Q: What is the target, and where is the site?

A: It is a winged helix-turn-helix domain-containing protein from Bacteroides, possibly just one domain of it. The site spans strands, neighboring loops and part of a helix. All structures and outcomes here are a model's predictions, plausible but never measured.

Q: The target sequence is: MEIHLANLRYVYDSHEFYVDDRKIQVRPQSASLLLLFLKAPYYTVTKEEIISSLWRQGDSNAGDRVRRALSDLRAFFRENSVNLSIESSGYVHSLAVLKR

The starting nanobody is: QVQLVESGGGLVQAGGSLRLSCAASESIFSISIVGWFRQAPGPEREFVATIRWGDGRTYYRNSVKGRFTISRDNAKNTVYLQMNNMKPEDTAVYYCAAFRPGERPGSLGFLYWGQGTQVTVSS

This is the structural model for those sequences.
Amino acid sequence: MEIHLANLRYVYDSHEFYVDDRKIQVRPQSASLLLLFLKAPYYTVTKEEIISSLWRQGDSNAGDRVRRALSDLRAFFRENSVNLSIESSGYVHSLAVLKR
Amino acid sequence: QVQLVESGGGLVQAGGSLRLSCAASESIFSISIVGWFRQAPGPEREFVATIRWGDGRTYYRNSVKGRFTISRDNAKNTVYLQMNNMKPEDTAVYYCAAFRPGERPGSLGFLYWGQGTQVTVSS
């Protein structure tokens, strides 16, 4: 079926993302991270969940990779006019709907 | 004011076991992610294990997988860390922490933290 949050929609059967009903392309890592958020209770995930989901390994560079992945997803939201933000504090990250 | 209180720390010989407990002063865990972190002298506080209270999913630091188990007791608002086959590198102050979605204190930490319990593993 579908996940819908703000102006973003994901279709399970086709693995496609839409913003305001326009199909958009999402880089694989950003797509995986976005889906991790969308499927999580309260759209909230920990740093450790991101590491486990995206890379299956917790080496010393994992923190830097998390920061880059989050930054890339934030840029994707801005570039595609997605009405979402990522709110971060320490080990915890949440999607929030932007207020206009 | 919610308080987290750790207990069960102490001195143990290498290869031994300890069980840590973390009790909440109020019923705050129901929607929370709850976990254990540790801090040895010098290094930053490091992740050990977390549990999502609602569905019981757990995540572990690789170096403790197979040796440590995080669990919860819903009725007691308590999280446990069972630590088996302990090694000298497990020596640290262990902190219980909780995050509740939707809360936004004015600081970098969304997590509620305990004051810590010392764990020392002797050779």

Numbering is sequential along each chain, with no antibody scheme. What does editing binder Phe99 to Tyr do in CDR3?

A: It is predicted to be harmless, with no real gain, so the start remains the incumbent, the best design so far. Either ring rests against target Thr44 and Val92, and the added hydroxyl finds no partner in this pose.

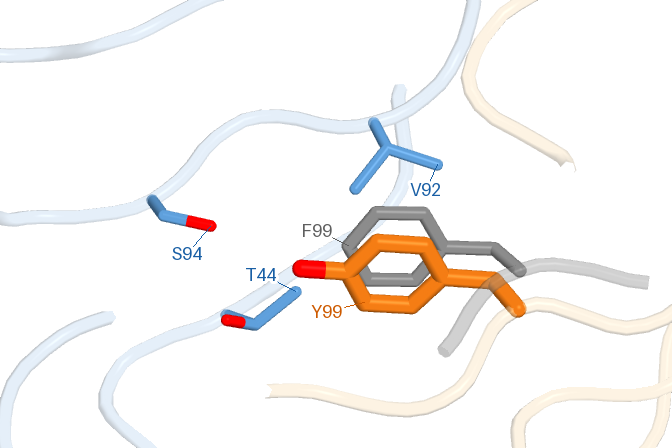
Phe99 to Tyr beside target Thr44, Val92 and Ser94, with the old side chain gray, the new one orange and target residues blue. The close-ups each come from a single predicted structure, whose polar contacts are dashed; only those that persist from model to model count as bonds in the text.

Q: What about Ile33 to Asn, in CDR1?

A: That is computed to be strongly unfavorable. Ile33 lies against target Thr46, whereas the mutant cannot be placed reliably. A polar amide probably substitutes poorly for that branched hydrocarbon.

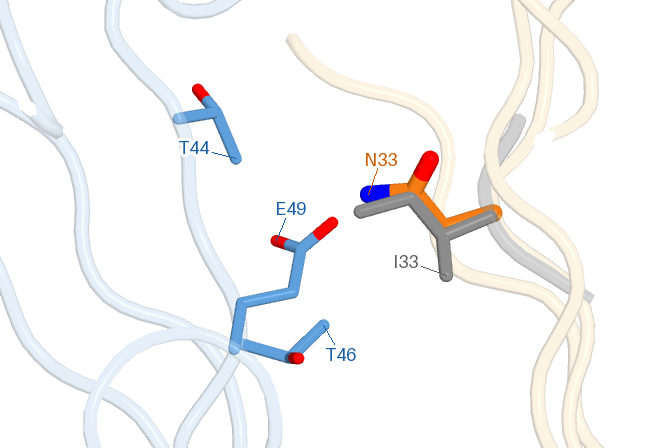
Ile33 to Asn, overlaid on the earlier pose, near target Thr44, Thr46 and Glu49.

Q: And Leu108 to Ile, in CDR3?

A: This mutant is predicted to bind better and becomes the incumbent. Leucine grazes target Ser89 and Gly90, and isoleucine only brushes Glu87. However, the pose shifts: target Tyr91 gains hydrogen bonds to the backbone of binder Ile33 and Ala97, plus contact with Thr50. The benefit probably comes from that reseating.

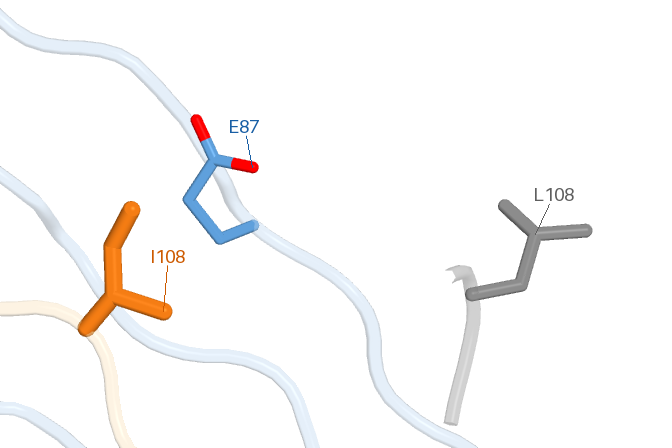
Leu108 to Ile near target Glu87, with the old binder overlaid on the new pose.

Q: How does Gly35 to Pro fare, in CDR1?

A: It is predicted to be very damaging. Gly35 lightly touches target Tyr91, and proline leaves no dependable pose. Its ring may crowd the tyrosine or distort the binder's backbone.

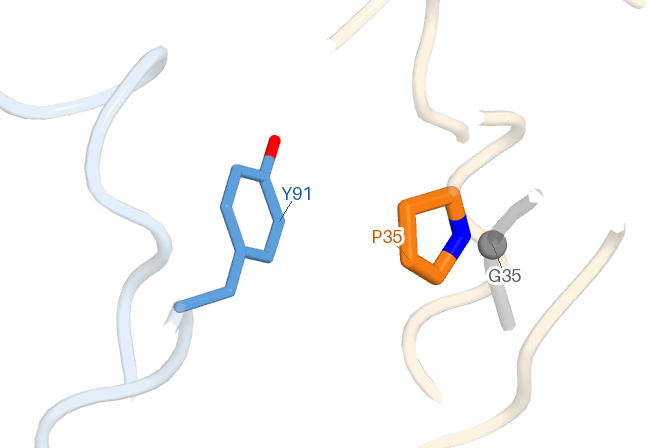
Gly35 to Pro beside target Tyr91.

Q: What does Phe99 to Tyr do with Ile108 in place?

A: Here it is computed to be favorable, and the incumbent takes it on. The ring keeps its contacts with target Thr44, Ser89 and Val92, and the backbone keeps its hydrogen bond to Tyr91. Tyr99 adds packing against Tyr91 and a hydrogen bond to target Ser94, which the shifted pose presumably brings within reach. Binder Ala98 and Trp113 also engage Tyr91, while Pro105 leaves target Tyr42 and Leu111 leaves Ser89.

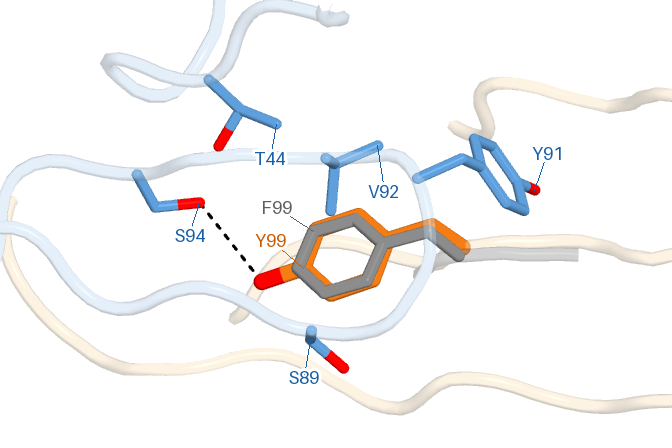
Phe99 to Tyr among target Thr44, Ser89, Tyr91, Val92 and Ser94.

Q: What if Arg57 to Gly and Tyr59 to Lys in CDR2 join Ala98 to Tyr and Tyr99 to Phe in CDR3?

A: The mutant is predicted to bind far worse. Phe99 retains only target Thr44 and Val92, and binder positions 33 and 98 lose their backbone bonds to Tyr91. Lys59 still meets target Glu48 and Glu49, and position 57 has no stable contact either way. A loosened hold on Tyr91 is a likely cause, though no single edit can be blamed.

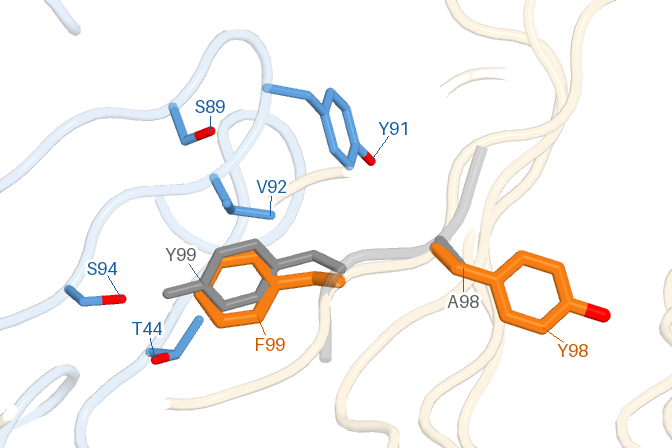
Tyr99 to Phe and Ala98 to Tyr, with target Thr44, Ser89, Tyr91, Val92 and Ser94.

Q: And Arg100 to Lys, in CDR3?

A: It is predicted to be harmful. Neither side chain holds the target steadily, yet binder Ala98 and Trp113 lose their contacts with target Tyr91. The effect may pass through the loop's shape.

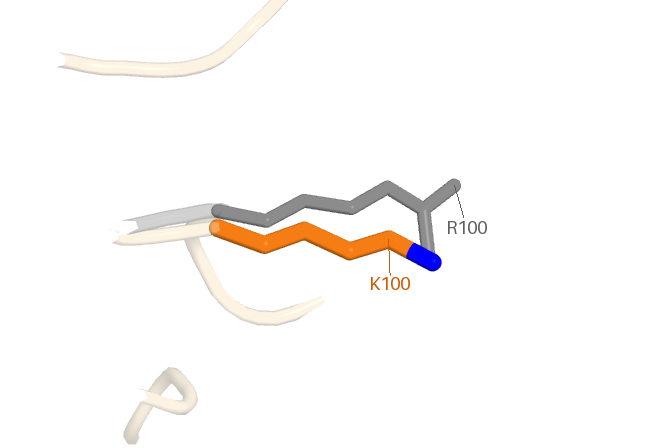
Arg100 to Lys, with no target residue close enough to draw.

Q: How about Ile31 to Asn in CDR1, with Tyr99 to Phe, Gly109 to Glu and Leu111 to Gly in CDR3?

A: Together they are computed to be highly unfavorable. Asn31 adds a hydrogen bond to target Tyr42, and position 109 still has no steady partner. But Phe99 keeps only target Val92, Gly111 gives up leucine's contact with Tyr91, and the backbone bonds from binder Ile33 and Ala97 to Tyr91 disappear. New contacts with target Ser94 and Leu95 apparently cannot compensate.

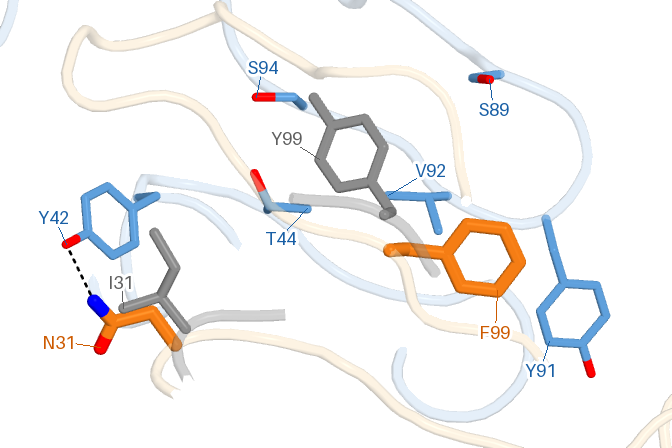
Tyr99 to Phe and Ile31 to Asn, with target residues including Tyr42, Tyr91 and Val92.

Q: What happens with Arg52 to Asn, in CDR2?

A: Much worse binding is predicted, and the pose becomes uncertain. Arg52 hydrogen-bonds to the backbone of target Thr44 and forms a salt bridge with Glu49 on the helix. Short, neutral asparagine probably cannot span the two.

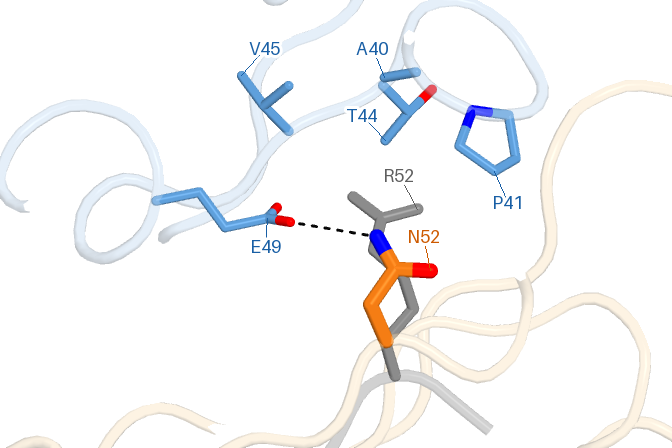
Arg52 to Asn near target Thr44, Val45 and Glu49.

Q: And Thr50 to Gly, also in CDR2?

A: This is predicted to be severely damaging, with no trustworthy placement. Thr50 sits against target Tyr91, so removing its side chain plausibly takes away a wall around that ring.

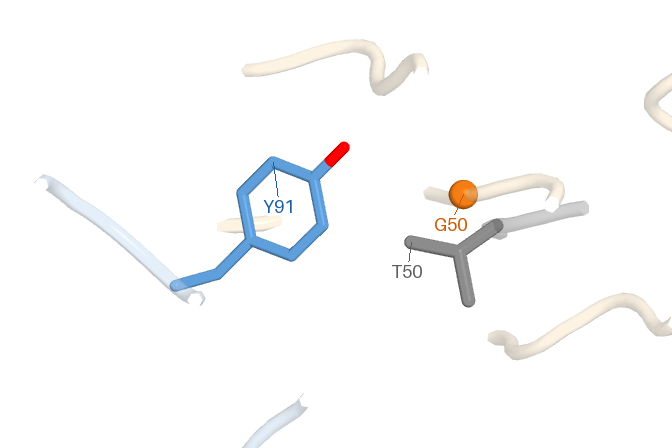
Thr50 to Gly beside target Tyr91.

Q: What does Ile33 to Trp do?

A: It is computed to be very unfavorable. In the incumbent, Ile33 touches target Thr46 and Tyr91 and bonds to the latter through its backbone. The mutant has no settled pose, perhaps because the indole is too large. Together with asparagine, this suggests that both fit and nonpolar character matter.

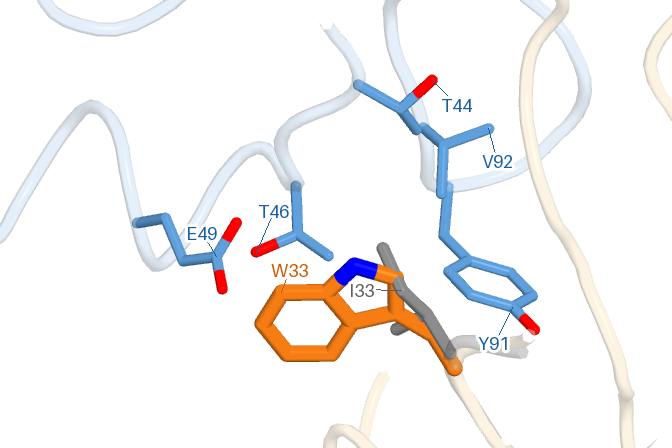
Ile33 to Trp, overlaid on the earlier pose, near target Thr46, Tyr91 and Val92.

Q: And Ala97 to Thr, in CDR3?

A: That mutant is predicted to bind much worse. Thr97 still touches and hydrogen-bonds to target Tyr91, but the backbone bonds from binder positions 97, 98 and 99 are gone, as is Ile33's packing against it. The branched side chain may nudge the tyrosine out of position.

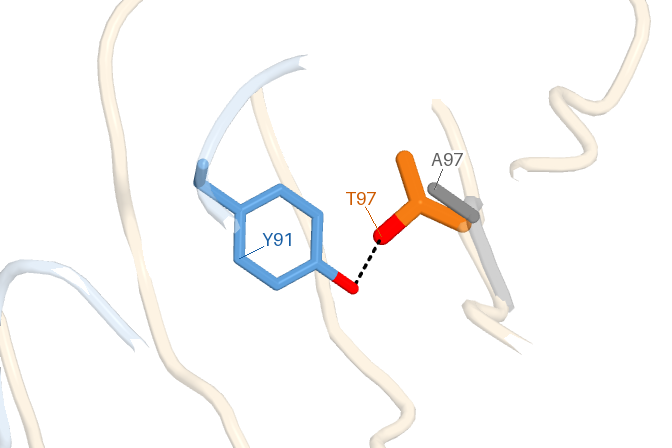
Ala97 to Thr beside target Tyr91.

Q: What about Ile31 to Gln, Tyr59 to Ser, Arg100 to Lys and Arg104 to Ile, spread over the three CDRs?

A: The set is predicted to be advantageous, and all four enter the incumbent. Gln31 keeps contact with target Tyr42 and adds a hydrogen bond. Ile104 has no steady contact but removes a positive charge near target Lys99, possibly easing repulsion. Ser59 merely skims target Glu48, where tyrosine leans on Glu48 and Glu49, and Lys100 still lacks a steady partner. No edit can take the credit, and Lys100, unfavorable alone, may just be carried along.

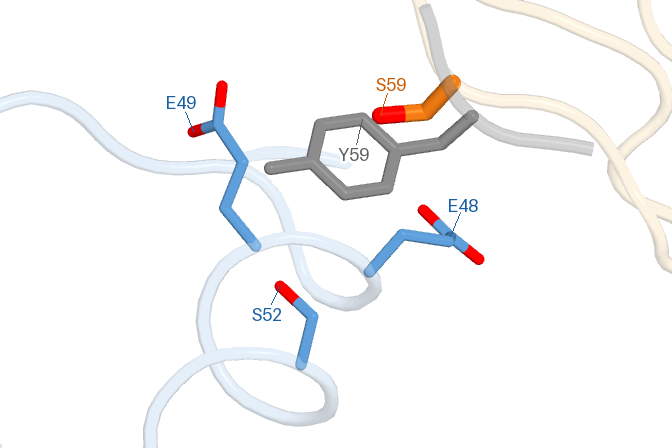
Tyr59 to Ser near target Glu48, Glu49 and Ser52.

Q: How do Ile33 to Val, Gly35 to Lys, Ser59 to Leu and Gly106 to Asn fare together?

A: They are predicted to be very harmful, leaving no reliable pose. In the incumbent, binder Ile33 and Gly35 border target Tyr91, Ser59 is near Glu48, and Gly106 in CDR3 bonds backbone to backbone with target Val97. Lysine might crowd Tyr91, but the edits cannot be separated.

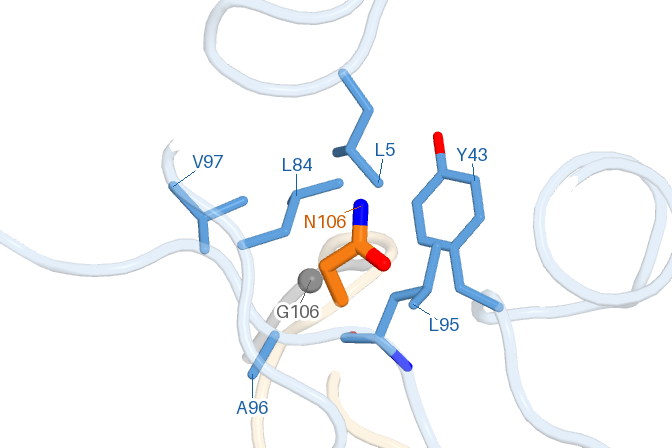
Gly106 to Asn, overlaid on the earlier pose, near target Tyr43, Leu95, Ala96 and Val97.

Q: And Arg52 to Ile?

A: It is computed to be strongly unfavorable, and the binder's placement becomes doubtful. A hydrocarbon side chain can supply neither arginine's hydrogen bond to target Thr44 nor its salt bridge with Glu49, which likely explains the loss.

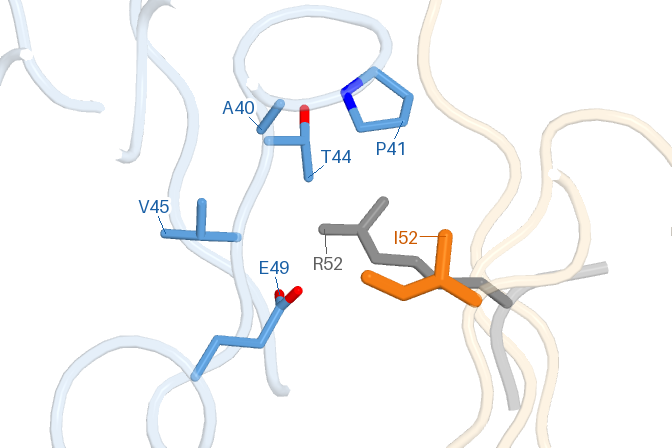
Arg52 to Ile near target Thr44, Val45 and Glu49.

Q: What of Gly35 to Ala, Arg52 to Tyr, Tyr99 to Phe and Pro101 to Leu?

A: This mutant is predicted to bind far worse, despite some new contacts. Ala35 presses on target Tyr91, Tyr52 hydrogen-bonds to Thr46 and Glu49, and Leu101 in CDR3 reaches Thr44 as well as Tyr42. Lost are the salt bridge, the bond to target Ser94, and the contacts of binder Gln31 with Tyr42 and Thr50 with Tyr91. Those losses seem to outweigh the gains.

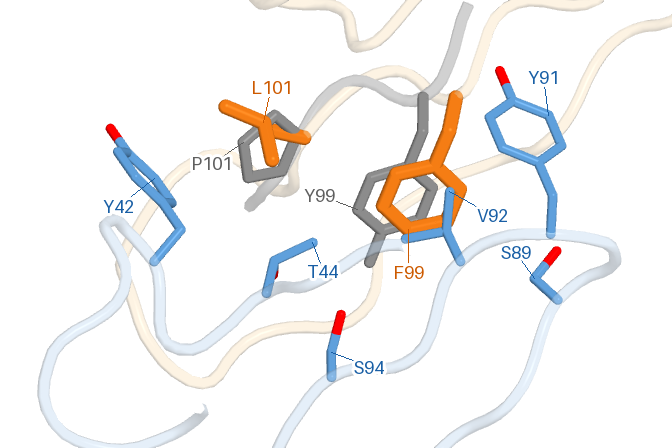
Tyr99 to Phe and Pro101 to Leu, with target residues including Tyr42, Thr44, Tyr91 and Ser94.

Q: Which design is best overall?

A: The incumbent carrying Ile31 to Gln, Tyr59 to Ser, Phe99 to Tyr, Arg100 to Lys, Arg104 to Ile and Leu108 to Ile. It is predicted to bind far better than the start, with a confidently modelled interface.

Its sequence is: QVQLVESGGGLVQAGGSLRLSCAASESIFSQSIVGWFRQAPGPEREFVATIRWGDGRTSYRNSVKGRFTISRDNAKNTVYLQMNNMKPEDTAVYYCAAYKPGEIPGSIGFLYWGQGTQVTVSS

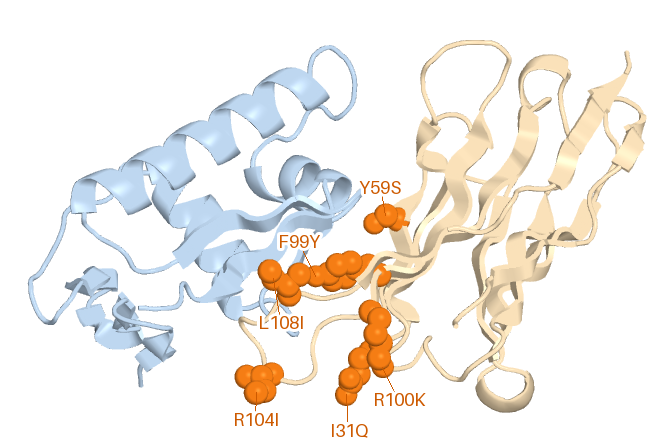
The final complex, with the target pale blue, the binder pale orange and side chains that differ from the start as orange spheres.

Q: So what does this target want from a binder?

A: The predictions favor a snug pocket for target Tyr91, lined by binder Ile33, Phe37, Thr50, Ala97, Tyr99, Leu111 and Trp113, with backbone hydrogen bonds from positions 33 and 97 to 99. They prefer isoleucine at 108, apparently for the pose it brings, and in that pose tyrosine at 99 to reach target Ser94.

At the acidic helix they favor binder Arg52, linking target Thr44 and Glu49, with binder Arg57 also pairing with Glu49 and Phe47 against Glu48. Binder Gln31, Pro101 and Pro105 meet target Tyr42, and Gly106 pairs with the backbone of target Val97.

They argue against replacing binder Arg52, stripping the side chain from Thr50, putting polar or bulky residues at 33, or crowding the pocket with proline at 35 or threonine at 97.